Side chains at a nanobody's interface with a teleost SAM domain-containing protein

The surface this nanobody covers, on a SAM domain-containing protein from Teleostei, is mostly helical. One stretch offers acidic side chains beside a tryptophan, and another mixes leucine and valine with polar and charged residues.

Target sequence: MGHSCDISRMHCGIFVSKRVSLWSVEDVFEWVKDQFPAHTSMLHTAIIQHAISGRALLRLKDYHLEVLGVESEQQQKEILQDLLLLRVQEEINELSDICSATSAGL

Starting nanobody: QLQLVESGGGLVQAGGSMRLSCAASGFISGYVMGWHRQAPGKQRELVAKIFLTITFYDDSVKGRFTISRDNTKNTVYLQMNSLKVEDTAVYYCAARDPGKRRSRTYWGQGTQVTVSS

Computed backbone of the complex, before any changes:
């Protein structure tokens, strides 16, 4: 599990995890396909047409989702919840990098 | 792969309480853990999910259900209070990595909850 591993243990099997802010449009679709299988085809079209990169993904709001074709308020809410969790994981990853750099400096 | 096993379901009277458990075969601390339910003839719907200390609940269960986790036991719980007949469903435990591009959802087998009037 990536989150339970820290850099000081090197044996945890962590692969280089590409930061969400660096995700290409294709990377975004791969994440969306697995996270929202019921909405995959609709979101795929929208992601490609609007060139939604990882940076854009992290900033999506309910009015963006409506424009992208997610019309149900309940569906928008569920997508926004998972986007929040993605942002939280991204913040944890950034903090982990900072802690690793500090430890290496000591 | 991560295996999930639910337990604690059964028959309960309306207004009663029940606690569901979901035992995982490995560490759960990095997963979004969730409970979903499916009533006969209906689609599976999210009930609650938890990541770290962050929780989400479906509006129909807010104030009545509480999701919690014990990472040292790799177990997730759903405490269900003030149960209603409409809570009758098969309840499924789920786990998903929130930030993995090629993530899959792991599902348990489900446990039946029946609320009688």
């Amino acid at each position: 599990m990536g989150h339970s591993c820290d850099i000081s243990r090197m044996h945890c099997g962590i692969f280089v995890s590409k930061r969400v802010s660096l995700w290409s449009v294709e990377d975004v679709f791969e994440w969306v396909k697995d996270q929202f299988p019921a909405h995959t085809s609709m979101l795929h079209t929208a992601i490609i047409q609007h060139a939604i990169s990882g940076r854009a993904l992290l900033r999506l709001k309910d009015y963006h989702l409506e424009v992208l074709g997610v019309e149900s308020e309940q569906q928008q809410k569920e997508i926004l919840q998972d986007l929040l969790l993605l942002r939280v994981q991204e913040e944890i990853n950034e903090l982990s990098d900072i802690c690793s750099a500090t430890s290496a400096g000591l | 792969q991560l295996q999930l096993v639910e337990s604690g379901g059964g028959l309960v009277q309306a207004g009663g309480s029940m606690r569901l458990s979901c035992a995982a075969s490995g560490f759960i601390s990095g997963y979004v853990m969730g409970w979903h339910r499916q009533a006969p003839g209906k689609q599976r719907e999210l009930v609650a999910k938890i990541f770290l200390t962050i929780t989400f609940y479906d509006d129909s269960v807010k104030g009545r259900f509480t999701i919690s986790r014990d990472n040292t036991k790799n177990t997730v719980y759903l405490q269900m209070n003030s149960l209603k007949v409409e809570d009758t469903a098969v309840y499924y435990c789920a786990a998903r990595d929130p930030g993995k591009r090629r993530s899959r959802t792991y599902w348990g087998q489900g446990t039946q909850v029946t609320v009688s009037s």

Numbering runs sequentially along each chain and follows no antibody scheme. All structures are predicted, and each effect comes from a computed assessment of the interface rather than a measurement. Every mutant is made from, and compared with, the current lead, which at first is the starting nanobody.

Binder Phe56, in CDR2, rests against target Gln81 and Leu85, while Ser103, in CDR3, makes a backbone hydrogen bond to target Asp34. Does F56L/S103G reduce affinity? Yes, predicted affinity falls sharply, and no reliable binding arrangement emerges. Lost aromatic packing or a looser loop could be responsible, but the two cannot be separated.

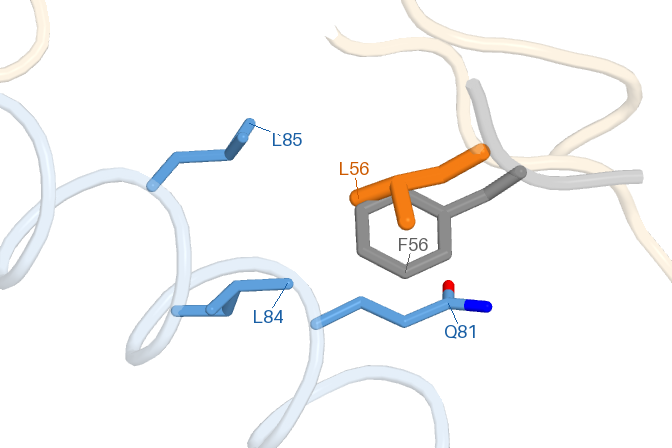
F56L beside target Gln81, Leu84 and Leu85, with the old side chain gray, the new one orange and target residues blue. The close-ups each come from a single predicted structure, whose polar contacts are dashed; the discussion ignores those that don't recur across predictions.

In CDR3, Pro98 touches target Leu85 and forms a backbone hydrogen bond with target Trp31. What does P98D do to binding strength? Computed strength drops greatly, and the nanobody's placement becomes uncertain. A negative charge is probably costly beside these hydrophobic residues.

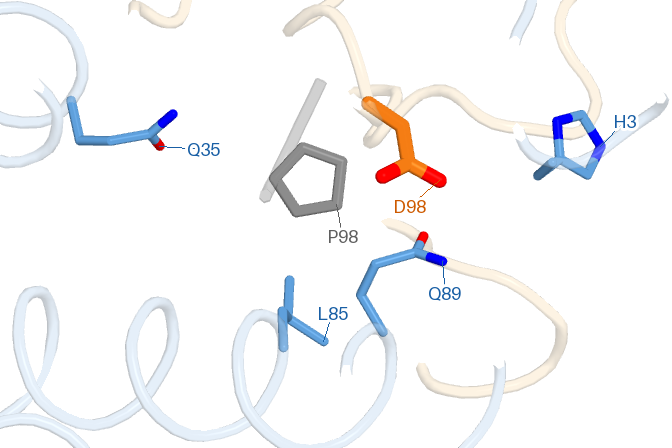
P98D overlaid on the lead's pose, near target Gln35, Leu85 and Gln89.

CDR1's Tyr31 has no consistent partner, whereas CDR2's Lys49 hydrogen-bonds to target Gln81 and forms a salt bridge with target Asp82. Is Y31W/K49N neutral for binding? No, it is predicted to be very detrimental, leaving no dependable complex. Losing the charge pair is a plausible cause, though the bulkier tryptophan may contribute.

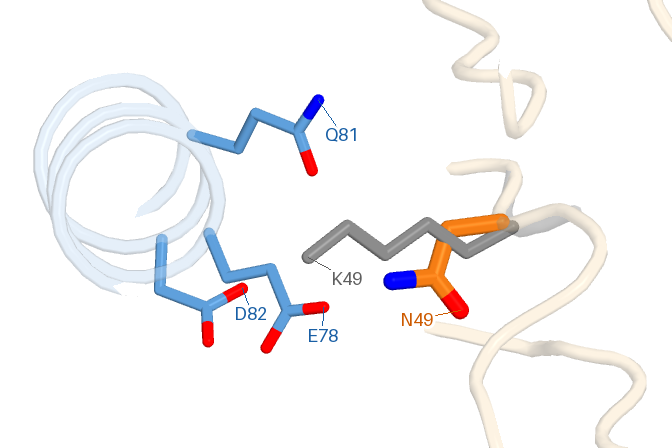
K49N overlaid on the lead's pose, near target Glu78, Gln81 and Asp82.

Arg101 of CDR3 lies against target Trp23, pairs with target Asp27 and shares a backbone hydrogen bond with target Trp31. Does R101P weaken the interaction? No, the modelled interaction tightens, and this mutant becomes the current lead. Proline keeps only the Trp23 contact and binder Pro98 leaves target Leu85, but binder Phe51, Asp97 and Gly99 all gain contact with target Gln89. Proline may stiffen the loop in a shape that fits better overall.

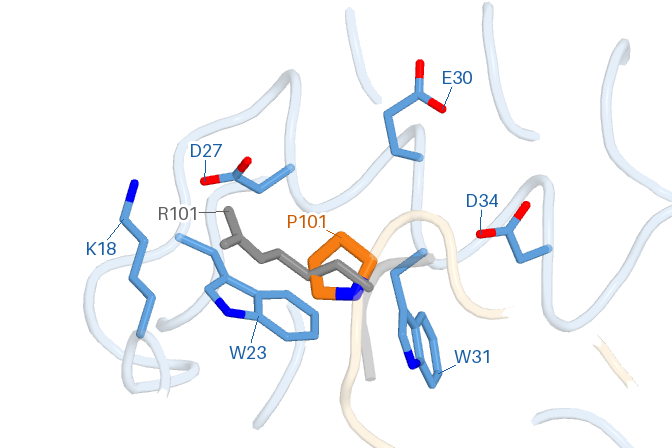
R101P among target Trp23, Asp27, Glu30 and Trp31.

Gly99 in CDR3 now makes a backbone hydrogen bond to target Gln89. Does G99F lower affinity? Yes, a steep fall is predicted, with no trustworthy pose. This turn may need glycine's flexibility or lack room for a ring.

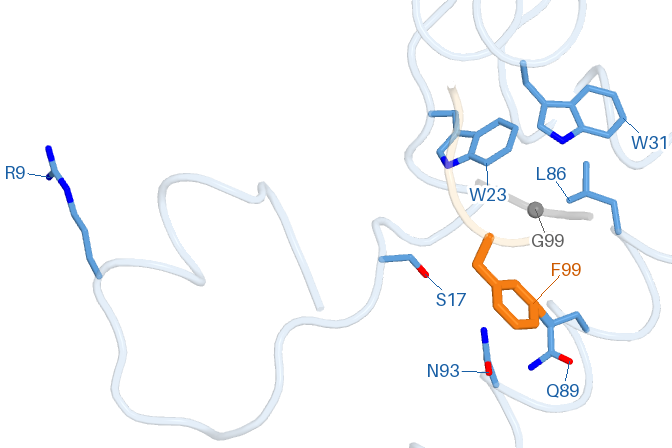
G99F with target Ser17, Trp23, Trp31 and Gln89.

Next along the loop, Lys100 only grazes target Trp23, Trp31 and Asp34. How does K100T affect binding strength? Predicted strength is about the same, so the lead keeps lysine. Threonine settles against target Ser17, perhaps trading one minor contribution for another.

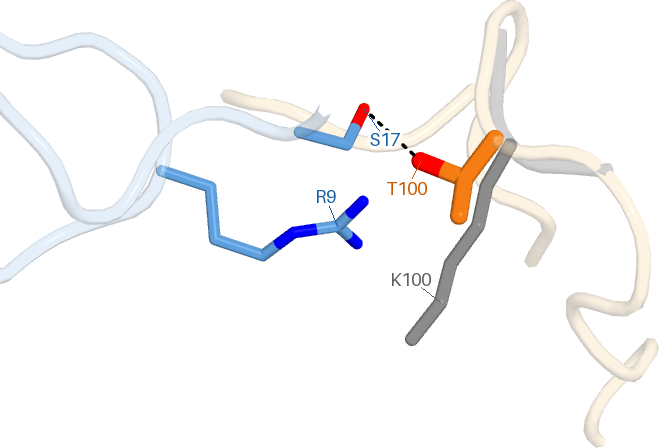
K100T near target Arg9 and Ser17.

Binder Ser103 still has its backbone hydrogen bond to target Asp34. Is S103R a neutral change? No, it is computed to be detrimental. Arginine merely brushes Asp34, and binder Arg102 loses its salt bridge to target Asp27 and its packing against target Glu30. Despite a complementary charge, the long side chain seems to unsettle its neighbor.

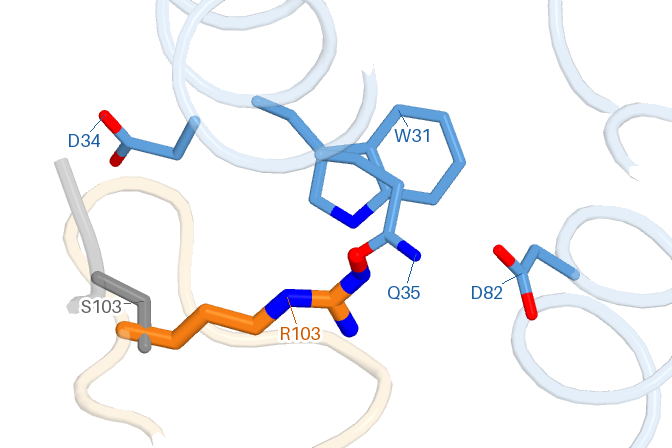
S103R with target Trp31, Asp34 and Gln35.

In the lead, CDR3's Arg102 holds target Asp27 and Glu30 and makes a backbone hydrogen bond to target Asp34. Does R102Y loosen the interaction? Yes, the predicted interaction weakens. Tyrosine still meets Glu30, but a hydrogen bond replaces the Asp27 salt bridge and the Asp34 bond disappears. This acidic patch likely prefers a positive partner.

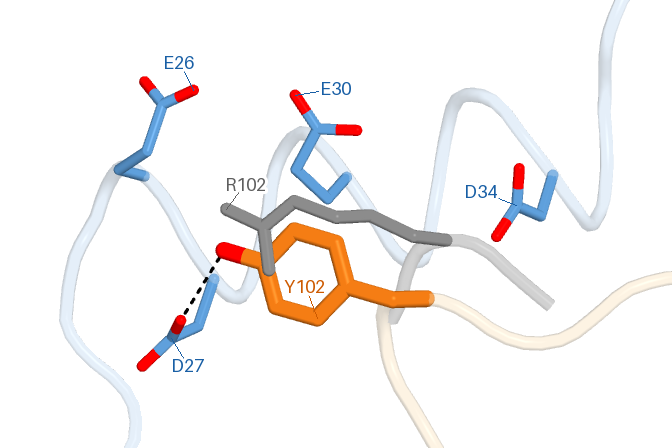
R102Y facing target Glu26, Asp27, Glu30 and Asp34.

Gly30 in CDR1 scarcely reaches target Gln89. Does G30Y reduce affinity? Yes, affinity is expected to decrease. Tyrosine finds no lasting contact, so it may disturb the loop's shape while offering nothing in return.

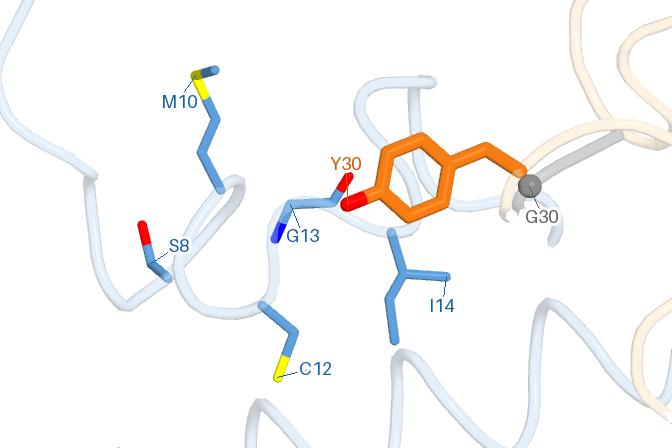
G30Y near target Met10, Cys12 and Ile14.

In CDR3, Asp97 hydrogen-bonds to target Gln89 and has a backbone bond to target Gln35, while Ser103 has one to target Asp34. What is the impact of D97L/S103A on binding strength? Predicted strength increases, and both substitutions join R101P in the current lead. Alanine preserves the Asp34 bond, leucine only skims Gln35, and binder Gly99 loses its bond to Gln89. These contacts do not explain the gain, and neither substitution can be credited alone.

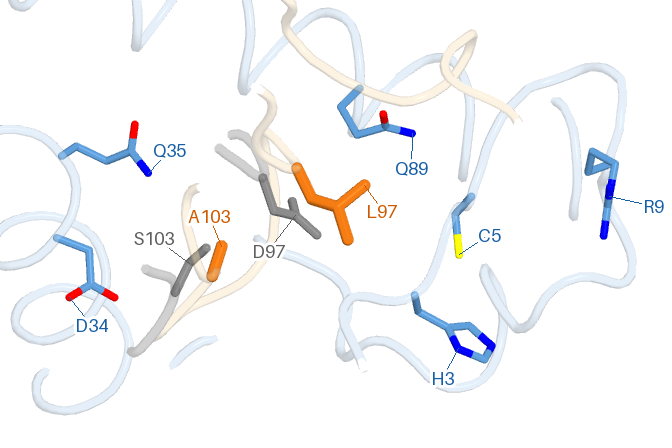
D97L/S103A with target Asp34, Gln35 and Gln89.

Back in CDR1, Gly30 remains at the fringe of target Gln89, and Tyr31 now leans on target Ser4. Is G30V/Y31L neutral? No, it is strongly detrimental in the model, which cannot place the nanobody with confidence. Branched valine may strain a backbone suited to glycine, although losing the tyrosine could also matter.

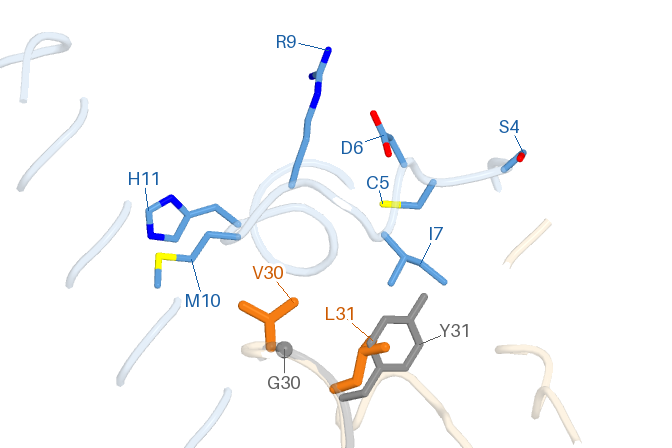
G30V/Y31L near target Ser4, Ile7 and Met10.

CDR2's Phe51 and Ile54 both cover target Leu85 and Val88, and Phe51 also reaches target Gln89. Does F51Y/I54W weaken the interaction? Yes, severe weakening is predicted, without a convincing bound structure. An added hydroxyl, a much larger ring, or both may spoil a close hydrophobic fit.

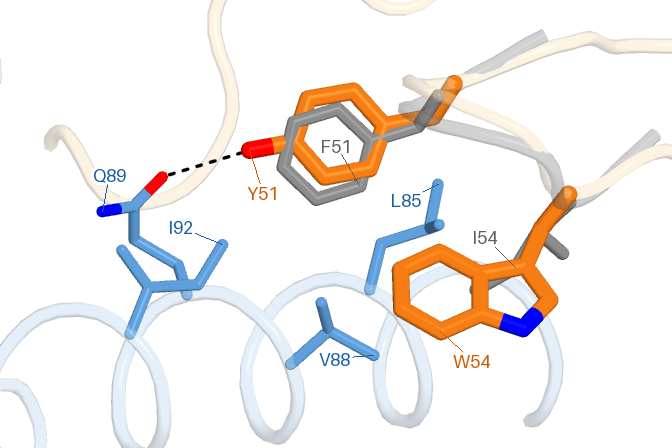
F51Y/I54W against target Leu85, Val88, Gln89 and Ile92.

Binder Tyr31 touches target Ser4, while binder Arg102 now forms its salt bridge with target Glu30. Does Y31K/R102Q cost affinity? Yes, computed affinity drops a long way, and the nanobody shifts. Lysine has no stable partner, and glutamine keeps the Glu30 packing and the backbone bond to target Asp34 but loses the charge pair. This fits a preference for positive charge at position 102, without isolating it.

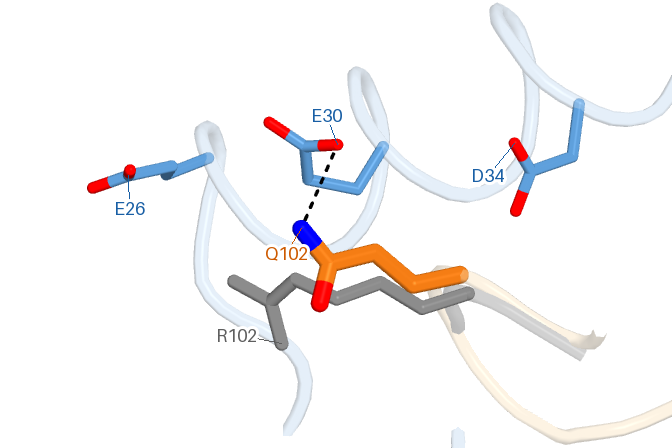
R102Q beside target Glu26, Glu30 and Asp34.

Binder Pro98 now sits against target Gln89, retaining its backbone bond to target Trp31. How does P98N change binding strength? Modelled strength rises, making this mutant the current lead. Asparagine trades those contacts for packing against target Leu85 and a hydrogen bond to that residue's backbone. Binder Gly99 gains a backbone bond to target Ser17, and binder Phe51 moves from target Gln89 to Ile92. Unlike aspartate, asparagine is uncharged and its side chain can donate a hydrogen bond, which may explain their different fates, though P98D is made in an earlier lead.

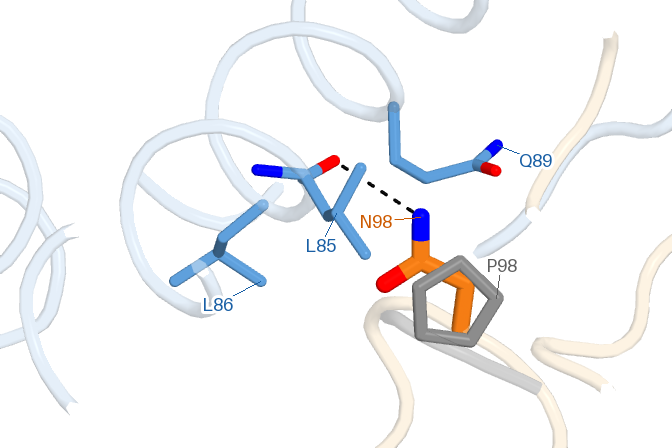
P98N with target Leu85, Leu86 and Gln89.

Phe27 in CDR1 makes no persistent contact with the target. Is F27E neutral for binding? Yes, it is predicted to be roughly neutral, and the lead stays. Glutamate also finds no partner, which probably explains why so different a side chain matters so little.

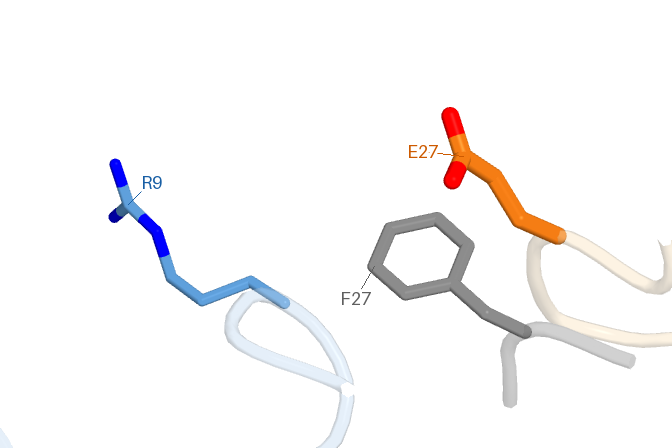
F27E near target Arg9.

Does F27Y, which adds a hydroxyl to the same unengaged binder ring, weaken the interaction? No, the computed interaction is essentially unaffected, and Phe27 is retained. Tyrosine gains no regular contact either, again suggesting a tolerant position.

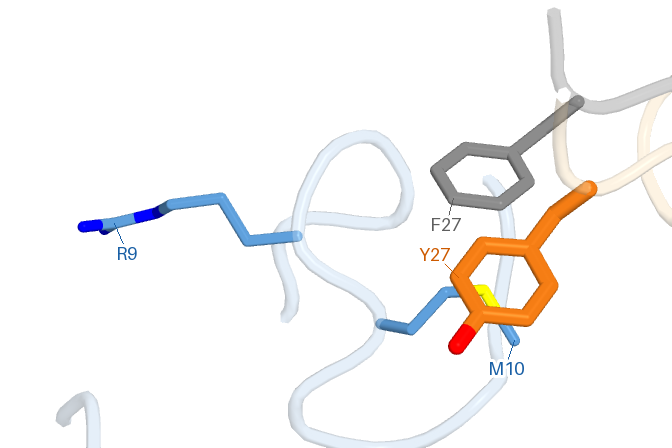
F27Y near target Arg9 and Met10.

Binder Asn98 nestles against target Leu85 and bonds to its backbone. Does N98F reduce affinity? Yes, predicted affinity decreases greatly. Phenylalanine contacts target Trp31, Gln35, Leu85 and Leu86, but the pose changes. Although new contacts form elsewhere, binder Val32, Phe51 and Ile54 lose target Leu85, Ile92 and Val88, respectively. The ring seems to make room for itself at the expense of the wider fit.

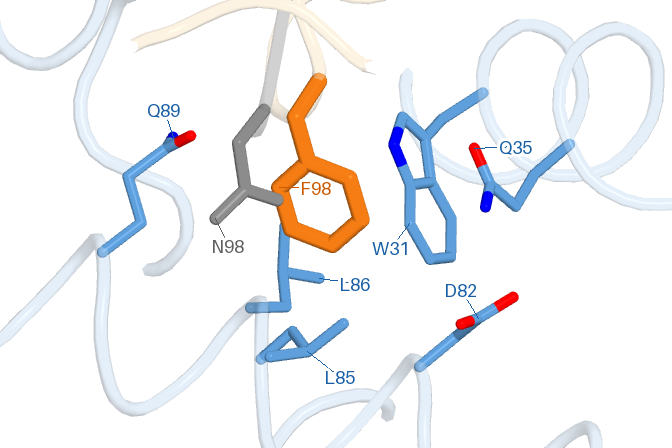
N98F among target Trp31, Gln35, Leu85 and Leu86.

Binder Gly30 now lightly brushes target Phe15, and binder Phe51 spans target Leu85, Val88 and Ile92. What does G30N/F51M do to binding strength? Expected strength falls sharply, so the lead is unchanged. Asparagine has no steady partner, methionine misses Ile92, and binder Arg96 loses its packing against target Asp34. Reduced hydrophobic coverage and the loss of glycine may both contribute.

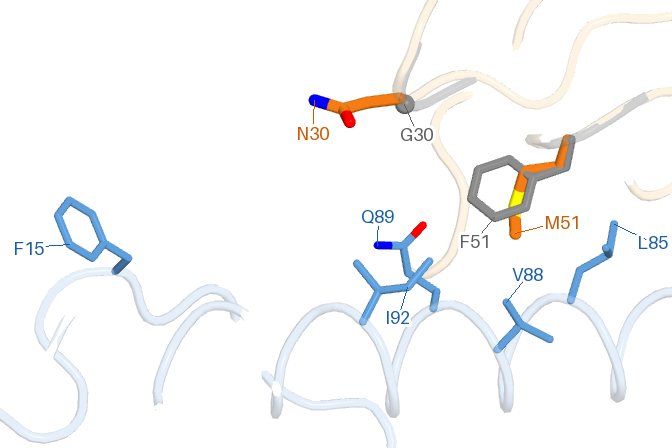
G30N/F51M with target Phe15, Leu85, Val88 and Ile92.

The best design of the series carries D97L/P98N/R101P/S103A, all in CDR3. It is predicted to bind far better than the starting nanobody, with moderate confidence in the modelled interface.

Final nanobody: QLQLVESGGGLVQAGGSMRLSCAASGFISGYVMGWHRQAPGKQRELVAKIFLTITFYDDSVKGRFTISRDNTKNTVYLQMNSLKVEDTAVYYCAARLNGKPRARTYWGQGTQVTVSS

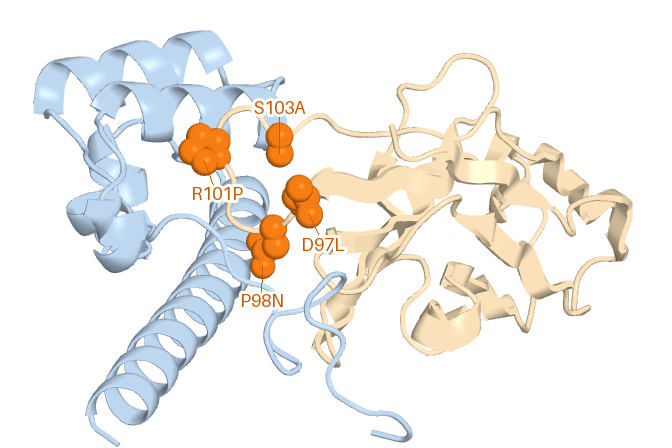
The whole final complex, with the target pale blue, the binder pale orange and side chains that differ from the start as orange spheres.

What, then, does this target want? The predictions favor a hydrophobic cover for target Leu85, Val88 and Ile92, supplied by binder Val32, Phe51, Ile54 and Phe56. Salt bridges flank it: binder Lys49 with target Asp82, binder Asp59 with target Lys77, and binder Arg102 with target Glu26 and Asp27. Of these binder residues, only Arg102 is tested by a single substitution.

In CDR3, the favored pattern is a compact, neutral hydrogen-bond donor at 98, glycine at 99, and proline at 101 against target Trp23. Binder Arg96 holds target Asp34 and Gln35, and binder Leu97, which ends up against target Phe15, is favored together with Ala103. Binder positions 27 and 100 tolerate the substitutions tried.

The predictions argue against bulky side chains at binder positions 30, 98, 99 and 103, a negative charge at 98, and removing the positive charge at 102. With the less specific evidence of paired substitutions, they also discourage disturbing the CDR2 contacts.